# Single swaps in a minibinder against a Tuberaceae peptidase C15

A phenylalanine, set beside a valine and amid arginine-bearing loops, marks the binding site on the target, a pyroglutamyl peptidase I-like protein (peptidase C15) from Tuberaceae. A 93-residue minibinder was modelled against this site. All complex structures were computational predictions, and the binding outcomes were computed from them rather than measured.

Target sequence: MTDQPPKKDITIYLTGFGPFRRHTQNSSWAITSSFLPHTTIHTETHAITLQPHPHWLKVAYATVTSEIPPLHTATDNEFDYILHVGLGKAGGYHLERRAFEDGYVFGDVDGKVPGGADAAPERGIMHSEGEERREPGGREFGCALDLQWVVEGVEKFEPEETPGKELPIKVSDDAGRFLCEFIYYTSLKAACEKEGNGKLKSEKVLFMHVPPLAEPFGVETGRKVLIEVAKGMVKAGEERKVVS

Starting binder sequence: GRAQLEQFLKDLKALQDKVGKELERLMKKLGLSPAAVRFVRSIYKSIENFYTDDVEEFMENGDPAETDEFIEELMREFFQIVRNLIAIIYRLR

The predicted pose of the binder on its target:
């Protein structure tokens, strides 16, 4: 008879984007929606439930502004982690390290740019007595997880769709200055505000770019990569939460 | 078709180079700090890369009958983005 402690339950919320311009199919939604209504992954120490957002996110700044902060503040939607997924460049997967507060010049599907994202240029360069200064792009928010360690875990995975090759996955420092970066910034800001410690980094929020759906990067490969990233987030995050 | 899109890419790159030079002159005229100049340059680099991907996707998967419409839409979007960047440049002064 085993005396192992019961597995800890972890919930990771997932979001993906809908169509944008001539991209009638968005790989981020195809992958994240494949886990609906939810999917539980078991490791030796955790039961990880992947909970997709019930619909794709419109590629619009207003949609992100209205739908993302409540994920962090609602008492009936408590999640341990949030993994935002978006369509990126062909050829591989990227875990994004950071997102800027300002600098969004690309119009969304409605032709809009952020008006209420605290992106005023005069606020982008601020100095106080002996304090850090802001860059012209405003505050830089980021993920506090060890992303290189997460990437290394995924690189050892050889899915059936690409046998004999490690998947190209990397940490990235440029999320693209569009809705993918904006959702990441918005979510990180909300997480940091809830944590209340004055930091601009959070372990709760990560963004992953996925390539377009094309061989060898089909939905099944994307699912397997996302599962391995989720496991890596939990490993990295839960090691740092041992405090009592 | 494809030849039309390849010529468009050449014309777009030439236009992007000219716009980039005009933005550099504007930033110098307005006296932007080195940090502000670097920020604007990073945004413009993203703009240049963005359209290459869109054109390549259209060449592989787009309807050739829609080529003129695609080009017109891209050009409208490009100029809108440049106007948005110019607004940022004036605010960084």
């Amino acid at each position: 008879m085993t005396d192992q402690p019961p597995k800890k339950d972890i919930t990771i919320y997932l979001t993906g984007f809908g169509p944008f311009r001539r991209h009638t199919q968005n790989s981020s939604w195809a992958i994240t929606s494949s886990f609906l209504p939810h999917t539980t992954i078991h490791t030796e120490t955790h039961a990880i439930t992947l909970q997709p957002h019930p619909h794709w996110l419109k590629v619009a700044y207003a949609t992100v502004t209205s739908e993302i902060p409540p994920l962090h503040t609602a008492t009936d939607n408590e999640f341990d982690y949030i993994l935002h997924v978006g369509l990126g460049k062909a050829g591989g997967y990227h875990l994004e390290r950071r997102a800027f507060e300002d600098g969004y010049v690309f119009g969304d599907v409605d032709g809009k740019v952020p008006g209420g994202a605290d992106a005023a240029p005069e606020r982008g360069i601020m100095h106080s007595e002996g304090e850090e200064r802001r860059e012209p792009g405003g505050r830089e928010f980021g993920c506090a997880l060890d992303l290189q360690w997460v990437v290394e875990g995924v690189e050892k995975f050889e899915p059936e769709e690409t046998p004999g090759k490690e998947l190209p996955i990397k940490v990235s420092d440029d999320a693209g200055r569009f809705l993918c970066e904006f959702i990441y910034y918005t979510s990180l800001k909300a997480a940091c505000e809830k944590e209340g410690n004055g930091k601009l980094k959070s372990e709760k929020v990560l963004f992953m770019h996925v390539p377009p759906l094309a061989e060898p990067f089909g939905v099944e490969t994307g699912r397997k990569v996302l599962i391995e990233v989720a496991k890596g987030m939990v490993k990295a995050g839960e090691e740092r939460k041992v405090v009592s | 078709g494809r030849a039309q899109l390849e010529q468009f890419l050449k014309d777009l790159k030439a236009l992007q180079d000219k716009v980039g030079k005009e933005l550099e002159r504007l930033m110098k005229k307005l006296g932007l700090s080195p940090a502000a100049v670097r920020f604007v340059r990073s945004i413009y680099k993203s703009i240049e890369n963005f359209y290459t991907d869109d054109v390549e996707e259209f060449m592989e998967n787009g309807d050739p009958a829609e080529t003129d419409e695609f080009i017109e839409e891209l050009m409208r979007e490009f100029f809108q983005i440049v106007r948005n960047l110019i607004a940022i440049i004036y605010r960084l002064r």

The binder's second and third helices faced the target's Val105 and Phe106, with Pro136 and Gly137 toward one end of the interface and Arg21 and Arg22 toward the other. Each variant carried one swap and was compared with the working design, the best up to that point.

## I81Y

The binder's Ile81, on helix 3, rested against the target's Val105 and Phe106. Its replacement with tyrosine was disfavored by the calculation and was not kept. Tyr81 retained only Val105, and the binder's Ile47 also lost Phe106. The large ring probably fitted poorly here, a cost that new contacts elsewhere did not offset.

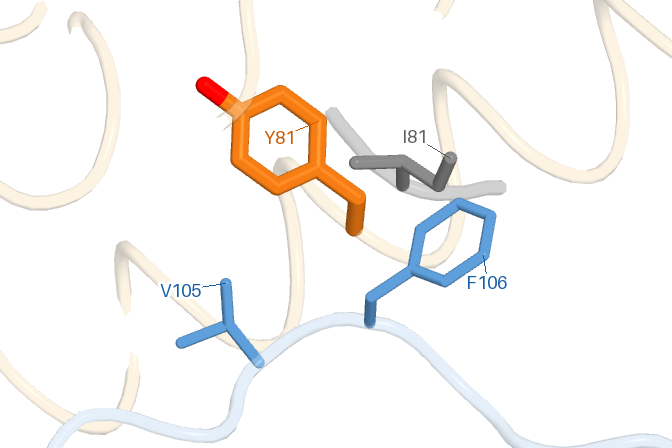
I81Y beside the target's Val105 and Phe106, with the old side chain in gray, the new one in orange and target residues in blue. In every panel, a dashed line is a polar contact in that particular model; only those that persist from model to model count as bonds in the text.

## F39L

On helix 2, Phe39 lay across the target's Gly103, Pro136 and Gly137. The leucine variant underperformed in silico, so phenylalanine stayed. Leu39 no longer reached Gly103, and the binder's Phe58 lost contact with the target's Arg22. Glycine and proline offer shallow surfaces, which a broad ring probably covers better than a branched side chain.

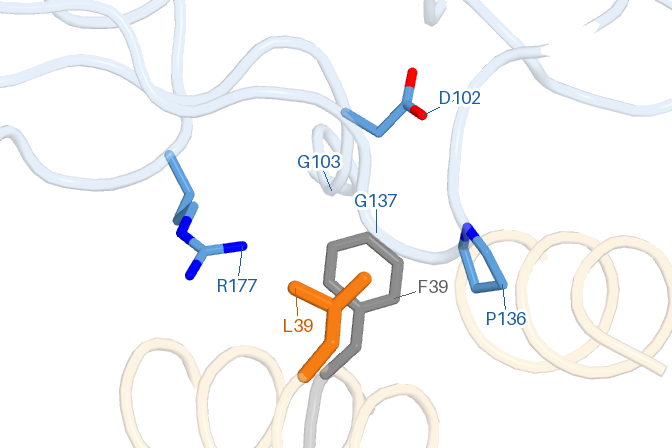
F39L near the target's Gly103, Pro136 and Gly137.

## I43V

Ile43, one turn further along helix 2, touched the target's Gly103 and Val105. Shortening it to valine was predicted to strengthen binding, and this variant became the working design. Val43 kept Val105 and exchanged Gly103 for Arg177, while the binder's Ala36 gained contact with the target's Pro136. Removing one carbon may have let the helix settle more comfortably against the loops.

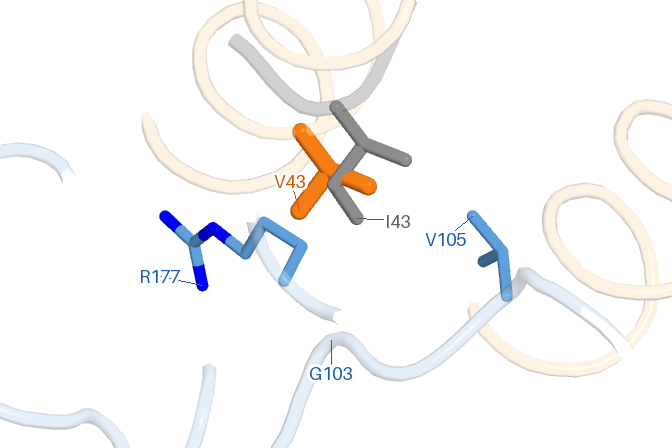
I43V among the target's Gly103, Val105 and Arg177.

## E57D

In the new working design, Glu57 of helix 2 leaned on the target's Arg22. Aspartate made no appreciable difference to the prediction and was not adopted. The shorter side chain only grazed Arg22, suggesting that close contact here mattered little, at least while the negative charge remained.

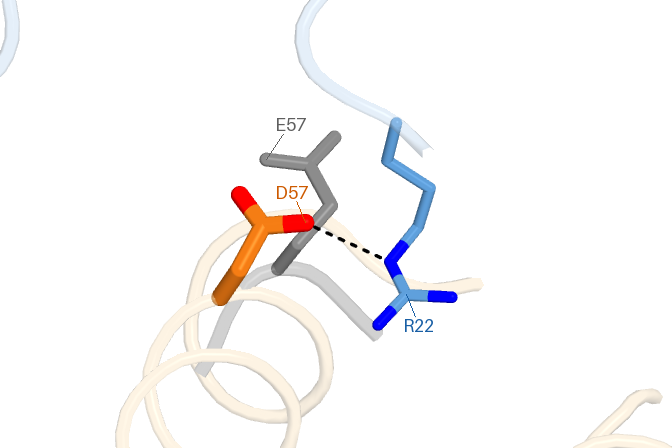
E57D next to the target's Arg22.

## S42D

Ser42, also on helix 2, formed a hydrogen bond with the target's Arg177. An aspartate was predicted to be tolerated but brought no advantage, and serine was retained. Despite their opposite charges, Asp42 scarcely met Arg177 and formed no salt bridge. New contacts elsewhere, including the binder's Ile47 with the target's Val105, may have balanced the lost bond.

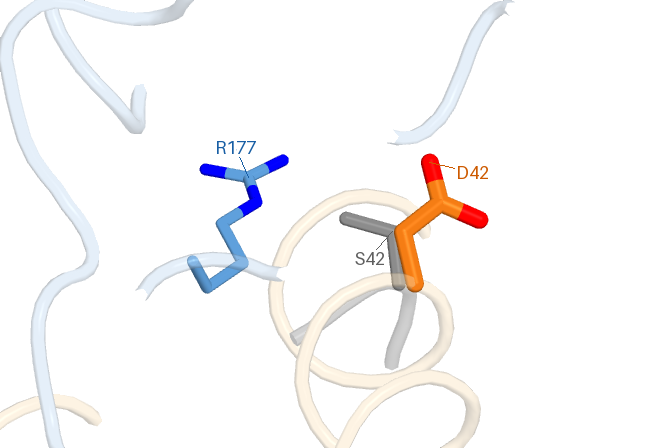
S42D next to the target's Arg177.

## I81S

Ile81, still in contact with the target's Val105 and Phe106, was next changed to serine. The calculation strongly favored this swap, which joined I43V in the working design.

Ser81 itself made only marginal contact with those two residues, but the binder shifted its pose. On helix 2, Ser46, Ile47 and Tyr51 gained contacts with the target's Arg177, Val105 and Phe106, respectively. On helix 3, Leu85 and Ile88 left the target's Val105 and Gly103. Taken with the tyrosine result, this suggested that bulk at position 81 had kept helix 2 from its best fit.

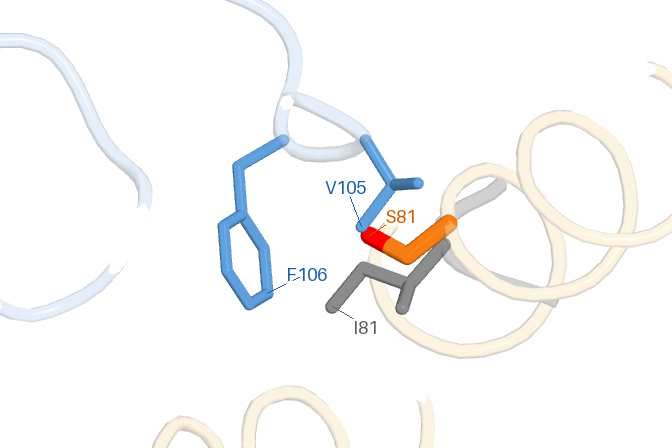
I81S beside the target's Val105 and Phe106.

## V43F

The binder's Val43, lodged against the target's Val105 and Arg177, was replaced with phenylalanine. This was predicted to be severely damaging and was discarded. The variant yielded no reliable bound arrangement, so its contacts could not be read. A ring was probably too large for a space where even isoleucine had fared worse than valine.

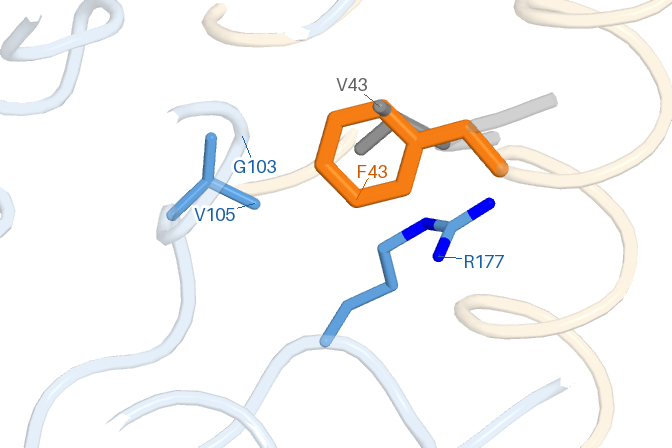
V43F near the target's Gly103, Val105 and Arg177.

## R93W

Arg93, the binder's last residue, had no lasting contact with the target. With tryptophan there, predicted binding was essentially unchanged, and arginine was kept. Trp93 found no stable partner either, so its large nonpolar surface apparently went unused.

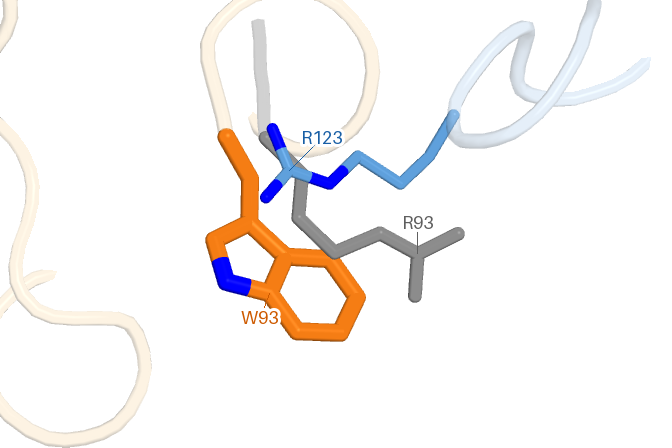
R93W with the target's Arg123 nearby.

## A36E

Ala36 of helix 2 sat against the target's Pro136. The glutamate variant performed on a par with the working design in silico and was not carried forward. Glu36 preserved the proline contact and added a salt bridge to the target's Arg133. Such a bridge at the rim of an interface may barely repay the cost of displacing water from both charges.

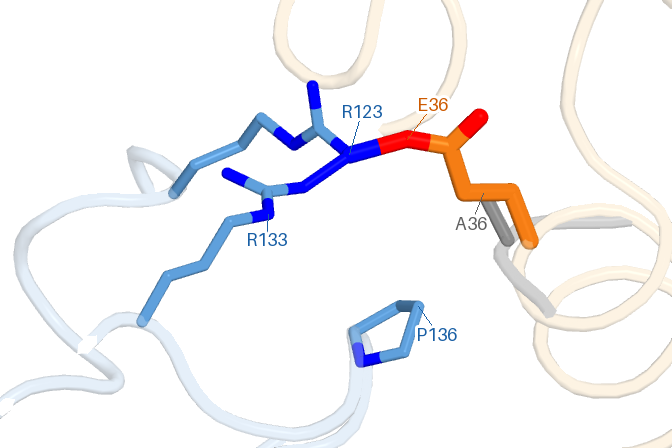
A36E near the target's Arg133 and Pro136.

## F39W

By this stage the binder's Phe39 covered the target's Asp102 as well as Gly103, Pro136 and Gly137. Tryptophan was neither favored nor disfavored by the calculation, leaving phenylalanine in place. Trp39 held Pro136 and Gly137 but traded the other two for Phe100 and Arg177, and the binder's Ala35 lost Pro136. The larger ring seemed to supply equivalent coverage over a different footprint.

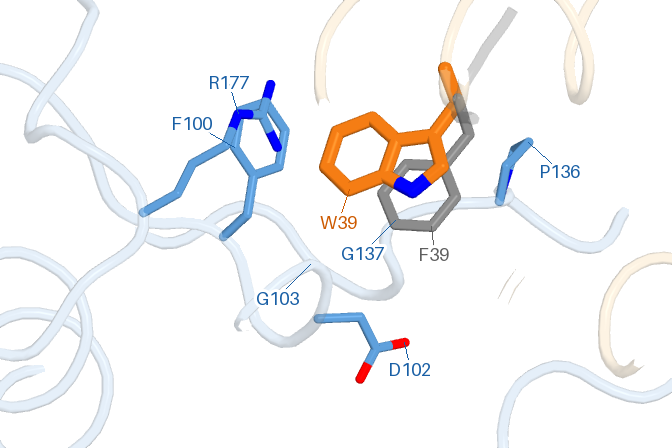
F39W among the target's Phe100, Gly103, Pro136, Gly137 and Arg177.

## A65E

Ala65, in a binder loop, did not consistently touch the target. A swap to glutamate was computed to be neutral and was set aside. Glu65 also stayed clear of the target, presumably too far from its arginines for the charge to help.

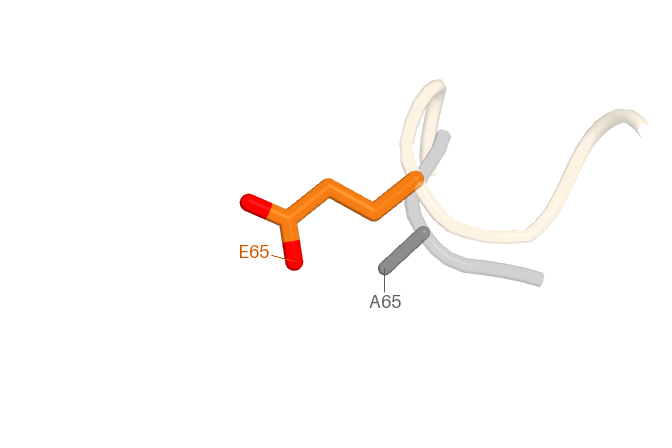
A65E, with no target residue close enough to be drawn.

## Y90F

Tyr90, late in helix 3, likewise lacked a regular partner on the target. Phenylalanine left predicted binding about where it was, and the working design stood. Phe90 made no persistent contact, so the missing hydroxyl probably had no role at the interface.

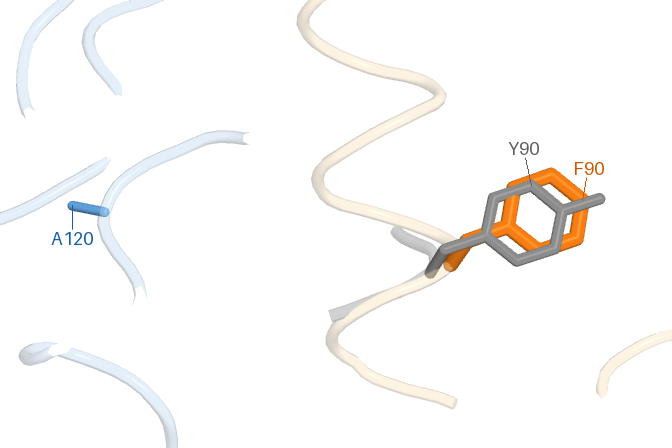
Y90F with the target's Ala120 nearby.

## R91M

The adjacent Arg91 formed a salt bridge with the target's Asp102 and lay against Pro121. Methionine was predicted to be tolerated, without a gain that would earn it a place. Met91 lost both interactions, implying that these peripheral contacts contributed little.

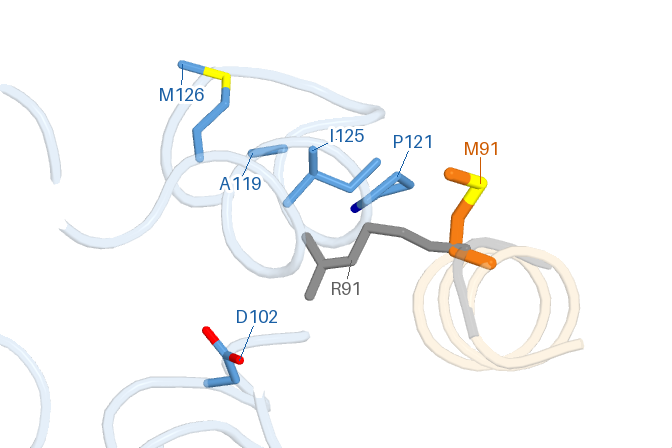
R91M near the target's Asp102 and Pro121.

## V43Y

Tyrosine was substituted for the binder's Val43, the neighbor of the target's Val105 and Arg177. The variant underperformed by a wide margin in silico, and valine remained. As with phenylalanine, no dependable complex emerged, consistent with too little room for a ring.

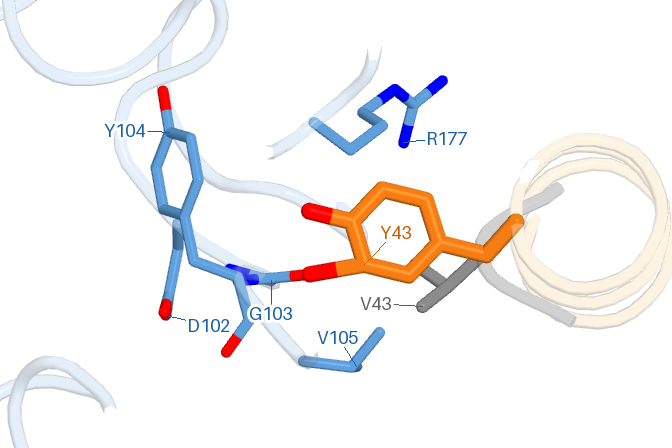
V43Y near the target's Gly103, Val105 and Arg177.

## F39Y

The binder's Phe39, spanning the target's Asp102, Gly103, Pro136 and Gly137, was changed to tyrosine. The calculation showed no clear preference, and the swap was not kept. Tyr39 covered all but Asp102 and hydrogen-bonded to the Gly103 backbone, while the binder's Val43 lost the target's Arg177. The three aromatic residues performed alike, suggesting that the ring mattered more than its polar groups.

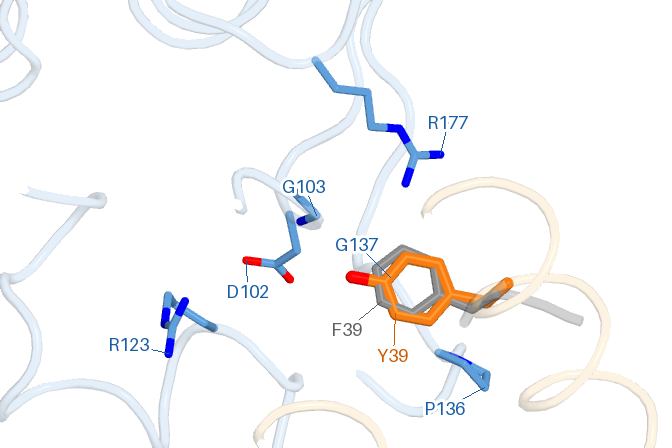
F39Y near the target's Gly103, Pro136 and Gly137.

## The final design

The best design carried I43V and I81S. It far outperformed the starting binder in silico, and its interface was predicted with confidence.

Final binder sequence: GRAQLEQFLKDLKALQDKVGKELERLMKKLGLSPAAVRFVRSVYKSIENFYTDDVEEFMENGDPAETDEFIEELMREFFQSVRNLIAIIYRLR

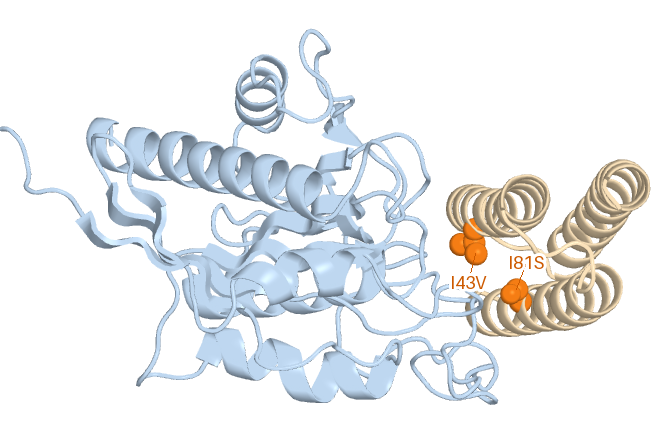
The final complex, with the target in pale blue, the binder in pale orange and the side chains that differ from the start as orange spheres.

## What the predictions favored at this site

Helix 2 carried most of the modelled interface. Its Val43, Ile47, Phe50 and Tyr51 formed a largely nonpolar face over the target's Val105, Phe106 and Phe178, supported by a hydrogen bond from Asn84 of helix 3 to the Val105 backbone. The predictions favored small side chains at two binder positions, valine at 43 and serine at 81, and an aromatic ring at 39 over the target's Pro136 and Gly137.

The binder's Asp53, Asp54, Glu57 and Glu77 paired with the target's basic patch of Lys89, Arg21 and Arg22, although the need for these charges was not tested. Adding or removing a peripheral salt bridge changed little, as did swaps outside the interface. The changes to avoid, according to the calculation, were leucine at 39, tyrosine at 81 and, above all, an aromatic ring at 43.